# Reading the interface between a minibinder and a histidine phosphatase family protein

The target, a histidine phosphatase family protein from Alphaproteobacteria: MDQNSALKMPISLVFLRHARTSWNSAGLTMGQSDIPLSDIGKTEADLAATALQEYPIDMIVCSPLTRCLMTIAPFRATGDHEFVLEPKLAERAWGIYEGVAKSQRGVEKDPKRGETEDDFRCRVTEALSTLPIERNILLVSHSGVFREVCNLGYIPSLAHAKLPHAIPVVLSCAAANVGNVGCTNSN

The starting binder, 86 residues long: MSEEELRRIAEEIFEYFKPLMKKGLKRIPPSDFEIMKQSALILAEYFIAKQVADEGDQKLALKFFEEFVDRFIDAYIASGGKGDNW

Predicted structure:
């Protein structure tokens, strides 16, 4: 049953950005370079596991990149949650800019040897469209993915100006924006 | 809510995070203590909001939580990271 071809997506999600890596501290673009957590990042992951106990989570859908796996590992150790690796939730591939300071990126929309913005958006949308809409889902992913999820119409519960590392954020679709299916593709 | 109740809520939340912060302090350099503190403060806001409806009371409880964290970190530094008295 498809009304107006709207995507079937969960009304509410919990989103967890990976904890800090050394490249975050250095201001470097990571993309799909597989950088592990720093010591402060490991501490952030431990704190996140405690906070996540306060959320009703049935299913964890996680980027396959090491920093996301390491971020969620302490929480996974506290219980038996269904766990799914979802490659489509990996960070945008930034190609030639990986390892380069974010302040030194060029102005081009799409980095050489990376993903176009459209391809990235498309795969994130596909990942969300496959989520079981009746489950309490935790997405473990990256800042670029977070932005694309918000672009689909999810509104974050953030009390802060930017997305913090390893802090659970509730994402909700505003039903008034897109009727009963919540988020829309209408680009 | 009374100041005493808000302080008790903040202390309870602090005790919940304390073992992990202690582990973290032993692992990270002093230059990262502020980062750990800020993560703990952000997380505590969510715990406080589940128990405290009034935004003014939430801010006061968060201030008490920060005081507990500050004293904890100061005690850790003063002890050189040794013993269980912090």
């Amino acid at each position: 049953m498809d009304q107006n071809s709207a995507l079937k997506m969960p009304i509410s999600l919990v989103f967890l950005r990976h904890a800090r890596t050394s490249w975050n501290s250095a201001g470097l673009t990571m993309g799909q370079s597989d950088i592990p957590l720093s010591d402060i990042g490991k501490t952030e992951a431990d704190l996140a596991a405690t906070a996540l106990q306060e959320y009703p989570i049935d299913m964890i859908v996680c980027s396959p990149l090491t920093r996301c796996l390491m971020t969620i590992a302490p929480f996974r150790a506290t219980g038996d949650h269904e766990f799914v690796l979802e490659p489509k939730l990996a960070e945008r591939a930034w190609g030639i800019y990986e390892g380069v300071a974010k302040s030194q990126r060029g102005v081009e929309k799409d980095p050489k040897r990376g993903e176009t913005e459209d391809d990235f958006r498309c795969r994130v949308t596909e990942a969300l469209s496959t989520l079981p809409i009746e489950r309490n889902i935790l997405l473990v992913s990256h800042s670029g993915v977070f932005r694309e999820v918000c672009n689909l119409g999810y509104i974050p519960s953030l009390a802060h100006a930017k997305l913090p590392h390893a802090i659970p954020v509730v994402l909700s679709c505003a039903a008034a924006n897109v009727g009963n299916v919540g988020c829309t593709n209408s680009n | 809510m009374s100041e005493e109740e808000l302080r008790r809520i903040a202390e309870e939340i602090f005790e919940y995070f304390k073992p992990l912060m202690k582990k973290g302090l032993k692992r990270i350099p002093p230059s990262d203590f502020e980062i750990m503190k800020q993560s703990a403060l952000i997380l505590a806001e969510y715990f406080i909001a589940k128990q405290v409806a009034d935004e003014g009371d939430q801010k006061l409880a968060l201030k008490f939580f920060e005081e507990f964290v500050d004293r904890f970190i100061d005690a850790y530094i003063a002890s050189g990271g040794k013993g269980d008295n912090w």

The site centres on a target helix where nonpolar Ile40, Leu47 and Ala51 lie among acidic Asp39, Glu44, Asp46 and Glu54, with Ile167 on a neighbouring loop. The binder covers it with helices 1 and 2 and the loop between them.

All structures and binding outcomes here are computed, not measured. Each candidate is compared with the baseline, the best design so far.

## Y46F/F47Y

Is Y46F/F47Y an upgrade over the starting design?

Prediction: No, it is a large downgrade. On binder helix 2, Tyr46 rests against target Ile167 and hydrogen-bonds to the backbone of target Pro168, while Phe47 meets target Ala51 and Glu54. With a hydroxyl removed from one ring and added to the other, the binder cannot be placed reliably. Neither mutation can be blamed alone.

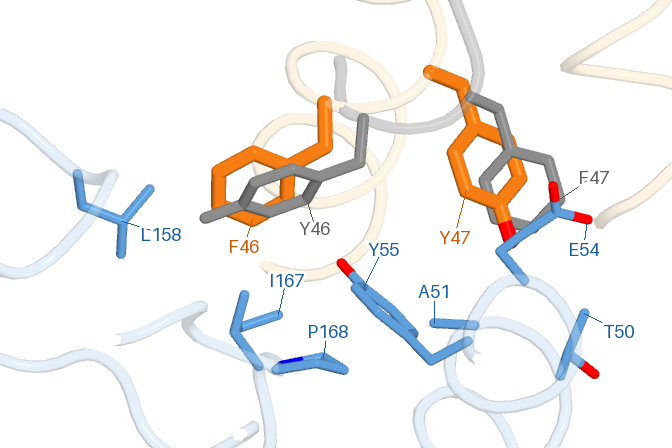
Y46F/F47Y, with old side chains in gray, new ones in orange, and target residues including Ala51, Glu54, Ile167 and Pro168 in blue. These views use one predicted model apiece and draw its polar contacts as dashes; the text counts only contacts that most of the models share.

## G24N/E45H

What does G24N/E45H do to the strength of the complex?

Prediction: It weakens it greatly. Binder Gly24, on helix 1, grazes target Thr43, and binder Glu45, on helix 2, has no lasting contact. There may be little room for a side chain at position 24, but the candidate yields no dependable pose to check this against.

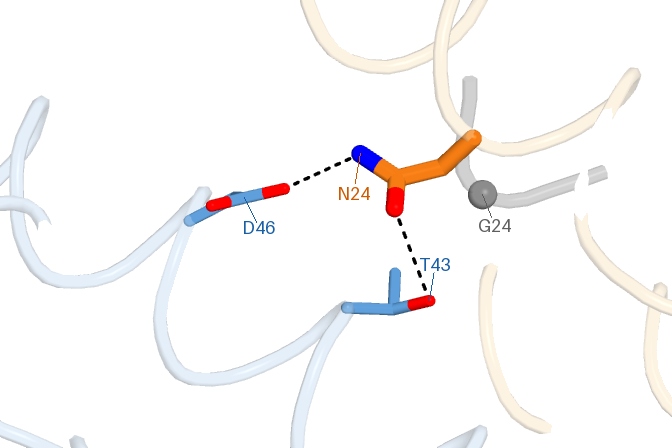
G24N beside target Thr43 and Asp46.

## K23H/L43R

Is K23H/L43R expected to increase affinity for the target?

Prediction: No, a large decrease is expected. Binder Lys23 forms a salt bridge with target Asp46, and binder Leu43 nestles among target Leu47, Ala51 and Ile167. The candidate's placement is uncertain. Burying arginine's charge in that nonpolar patch is a plausible cost, though both mutations could contribute.

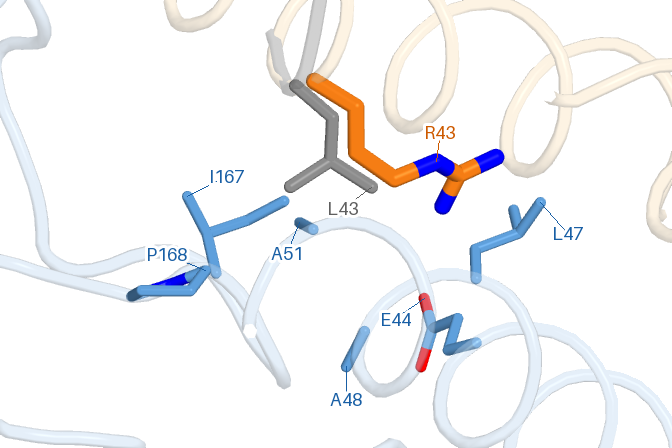
L43R, laid onto the baseline's pose, among target Leu47, Ala48, Ala51 and Ile167.

## Y16K

Should we worry that Y16K might wreck binding?

Prediction: No, it should greatly enhance it. On binder helix 1, Tyr16 lies against target Thr50, whereas lysine only brushes Thr50 and Glu54. Binder Ser39 gains a hydrogen bond to target Glu44, and binder Lys50 loses one to the backbone of target Glu54. Positive charge may suit this acidic surface, or removing tyrosine may be what matters; the contacts do not settle it. This candidate becomes the baseline.

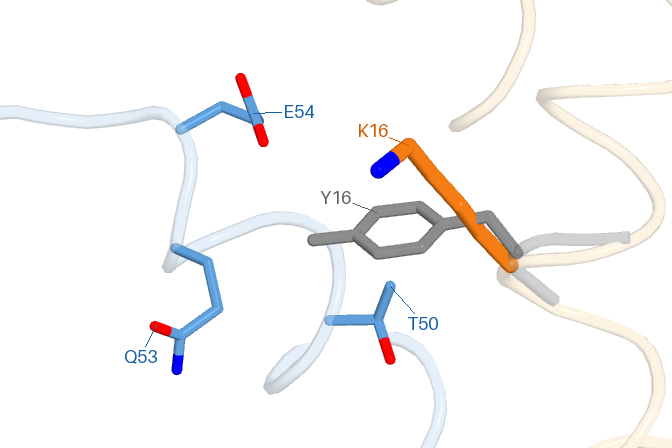
Y16K near target Thr50, Gln53 and Glu54.

## K18R/I42Q

Is binding lower or higher after K18R/I42Q?

Prediction: Lower. Binder position 18, on helix 1, holds no steady contact with either side chain. On helix 2, Ile42 touches target His160 and Ile167, while the more polar glutamine keeps only Ile167. Other contacts appear, including a hydrogen bond from binder Arg27 to target Thr43, so the decline has no clear structural explanation.

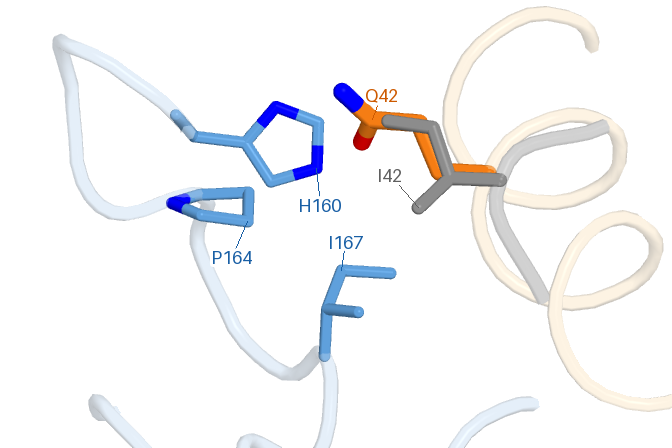
I42Q beside target His160, Pro164 and Ile167.

## M21H/R27K

Briefly: M21H/R27K and binding?

Prediction: The pair impairs it severely. On binder helix 1, Met21 just reaches target Leu47, while Arg27 lies along target Asp39 and Lys42 and pairs with Asp46. Lysine keeps the charge but lacks arginine's broad hydrogen-bonding group, and histidine brings polarity near Leu47. Either could matter, and no trustworthy pose emerges.

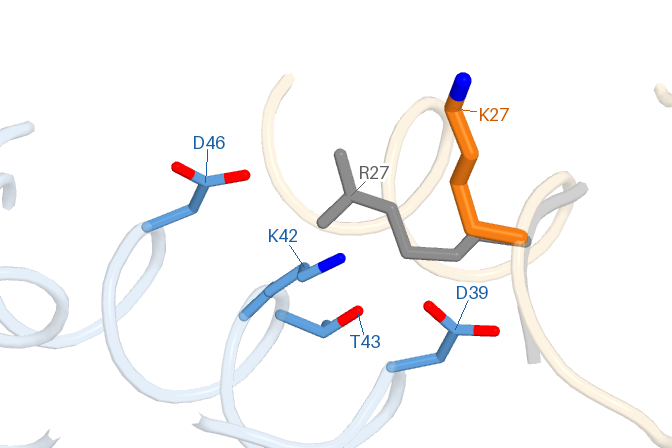
R27K, superimposed on the baseline's pose, with target Asp39, Lys42, Thr43 and Asp46.

## I35Y/S39M

Is I35Y/S39M an upgrade over the baseline?

Prediction: No, it is a steep downgrade. On binder helix 2, Ile35 contacts target Arg20 and Ile40, but tyrosine retains only Ile40. Binder Met39 spreads over target Glu44, Leu47, Ala166 and Ile167, giving up serine's hydrogen bond to Glu44. Covering that carboxylate while removing its polar partner may cost more than the added packing returns.

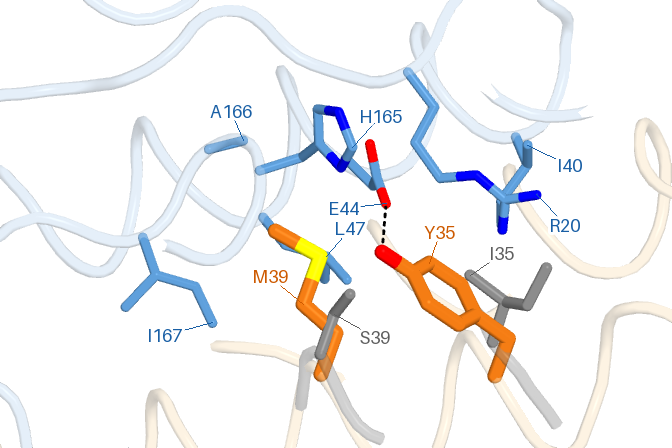
I35Y/S39M with target Arg20, Ile40, Glu44, Leu47 and Ile167.

## I35Q/L43F

What does I35Q/L43F do to the strength of the complex?

Prediction: Nothing notable. Binder Gln35 preserves the contacts with target Arg20 and Ile40. Binder Phe43 keeps target Leu47 and Ile167, trading Ala51 for Glu44, Ala48 and Ala166. Binder Tyr46 gains a hydrogen bond to target Tyr55, while binder Phe17, Ile28 and Phe47 lose some packing. Gains and losses may cancel, and the baseline stays.

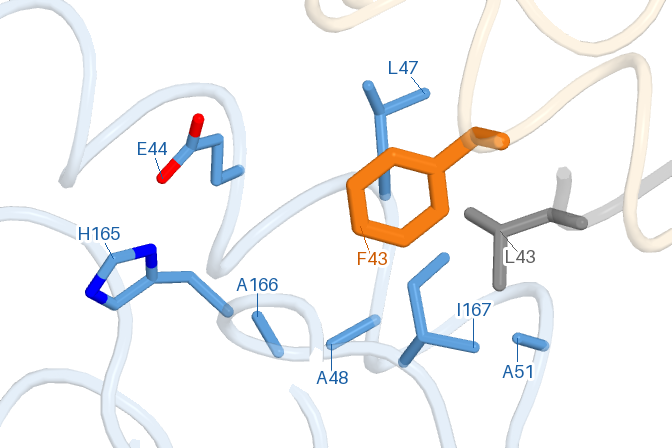
L43F among target Glu44, Leu47, Ala48, Ala166 and Ile167.

## K18R/L20A

Is K18R/L20A expected to increase affinity?

Prediction: Yes, an increase is expected. Binder Arg18 finds no steady partner, and Ala20, on helix 1, touches target Asp46 and Leu47 just as leucine does. Binder Phe17 now also reaches target Ala51. The smaller side chain may let the helix settle more snugly, although its effect is not isolated. Both mutations enter the baseline.

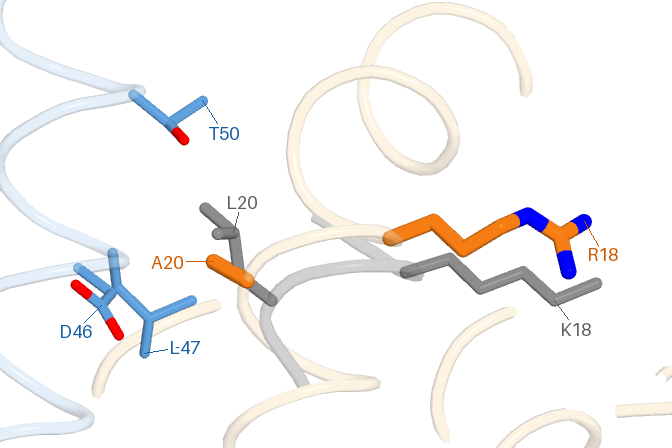
K18R/L20A with target Asp46, Leu47 and Thr50.

## L43F/Y46F

Should we worry that L43F/Y46F might harm binding?

Prediction: Yes, binding should worsen. Binder Phe43 adds target Ala48 and Ala166 to leucine's contacts. Binder residue 46 leaves target Tyr55 for Leu158, His160 and Ile167, and binder Asp32 loses target Ile40. Helix 2 may be shifting to a less favorable seat despite the extra nonpolar contacts.

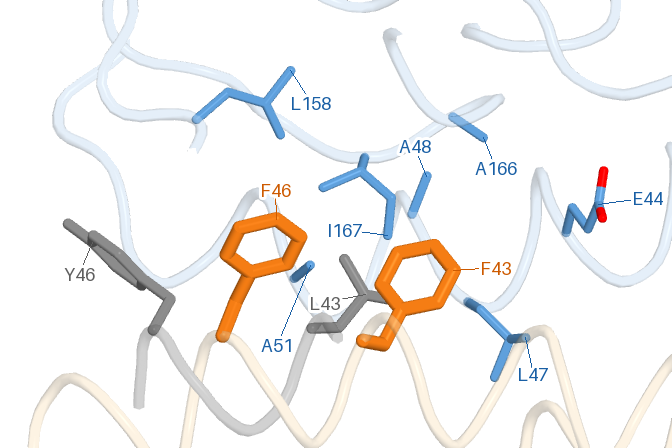
L43F/Y46F with target Leu47, Ala48, Leu158, Ala166 and Ile167.

## I42Q/F47P

Is binding lower or higher after I42Q/F47P?

Prediction: Higher. Binder Gln42 again keeps target Ile167 and loses His160. Binder Pro47 retains target Glu54 but gives up Ala51, while binder Leu43 gains target Ala48. Proline usually strains a helix, yet removing the aromatic ring may let Leu43 sit deeper. Because I42Q's earlier appearance involves a different partner and baseline, proline cannot take sole credit. Both mutations are carried forward.

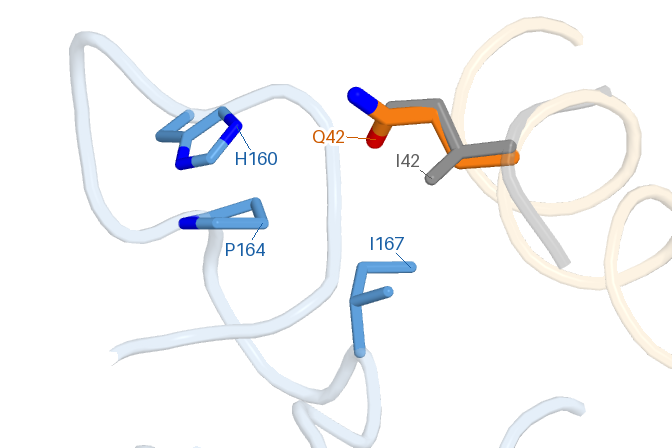
I42Q near target His160, Pro164 and Ile167.

## G24T/L43W

Briefly: G24T/L43W and binding?

Prediction: The pair impairs it badly. Binder Gly24 skims target Thr43, and binder Leu43 fits among target Leu47, Ala48, Ala51 and Ile167. Both mutations add bulk, so crowding is a reasonable guess, but the candidate has no convincing bound arrangement to inspect.

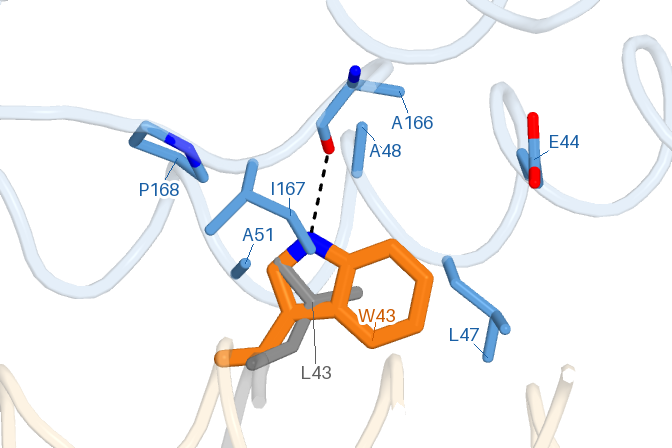
L43W among target Leu47, Ala48, Ala51 and Ile167.

## I35M/P47K

Is I35M/P47K an upgrade over the baseline?

Prediction: No, it is a downgrade. Binder Met35 still meets target Arg20 and Ile40. Binder Lys47 adds contact with target Thr50 and a salt bridge to Glu54, but binder Leu43 loses target Ala48. The new ion pair may not repay a looser central fit, and methionine's flexibility could also carry a cost.

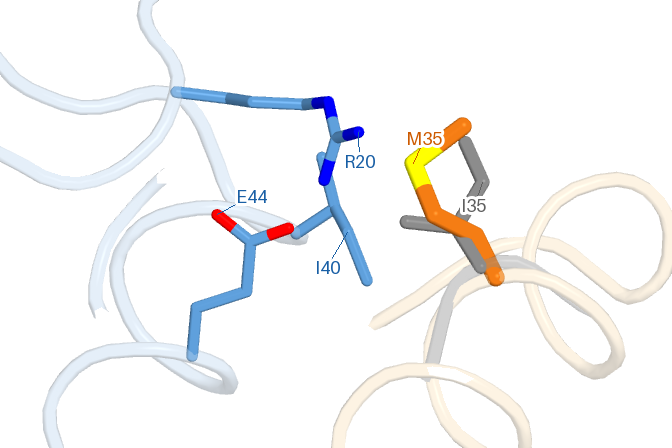
I35M beside target Arg20, Ile40 and Glu44.

## K16H

What does K16H do to the strength of the complex?

Prediction: Nothing notable. In the current baseline, binder Lys16 forms a salt bridge with target Glu54, whereas histidine makes only glancing contact with Thr50 and Glu54. The bridge therefore seems dispensable, suggesting that the benefit of Y16K owes much to removing tyrosine. Lys16 stays.

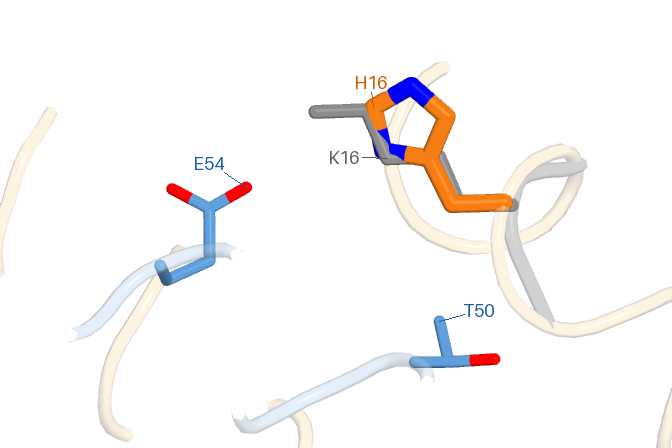
K16H near target Thr50 and Glu54.

## K23E/Y46F

Is K23E/Y46F expected to increase affinity?

Prediction: No, essentially no change is expected. Reversing the charge at binder position 23 removes its salt bridge to target Asp46, leaving no stable contact. Binder Phe46 lies against target Glu54 and Tyr55 as tyrosine does. Unless the effects offset each other, neither that bridge nor the hydroxyl matters much here. The baseline is unchanged.

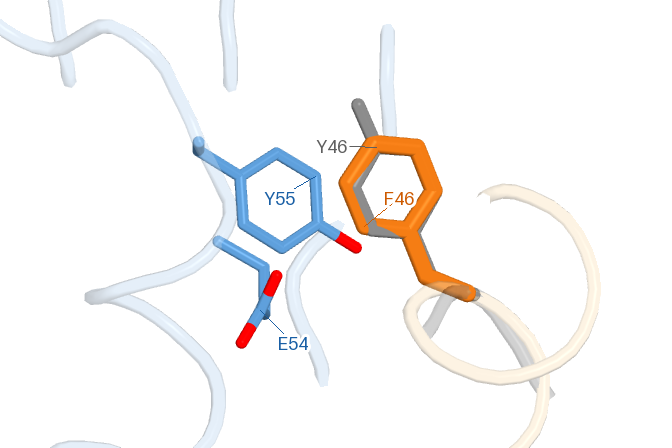
Y46F beside target Glu54 and Tyr55.

## What this target wants from a binder

The best design carries Y16K/K18R/L20A/I42Q/F47P. It is predicted to bind far better than the start, with a confidently modelled interface.

Its sequence: MSEEELRRIAEEIFEKFRPAMKKGLKRIPPSDFEIMKQSALQLAEYPIAKQVADEGDQKLALKFFEEFVDRFIDAYIASGGKGDNW

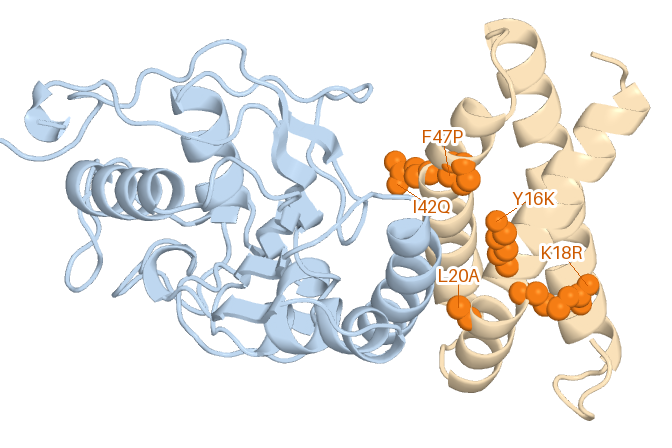
The whole final complex, with the target in pale blue, the binder in pale orange, and side chains that differ from the start as orange spheres.

The predictions favor a compact nonpolar centre, with binder Phe17 and Leu43 covering target Leu47 and Ala51, and Leu43 also reaching Ala48 and Ile167. Binder Ile28, Asp32 and Ile35 gather around target Ile40. Less bulk nearby appears helpful: lysine or histidine at binder position 16 and, each as part of a pair, Ala20 and Pro47.

At the acidic rim, the favored design pairs binder Arg27 with target Asp46 and binder Lys50 with target Glu54. The salt bridges from binder Lys16 and Lys23 look optional.

The predictions disfavor candidates that put arginine or tryptophan at binder position 43, enlarge Gly24, or replace Arg27 or Ser39, though all these warnings come from paired mutations. Overall, they favor a close fit around Leu43 over simply adding contacts.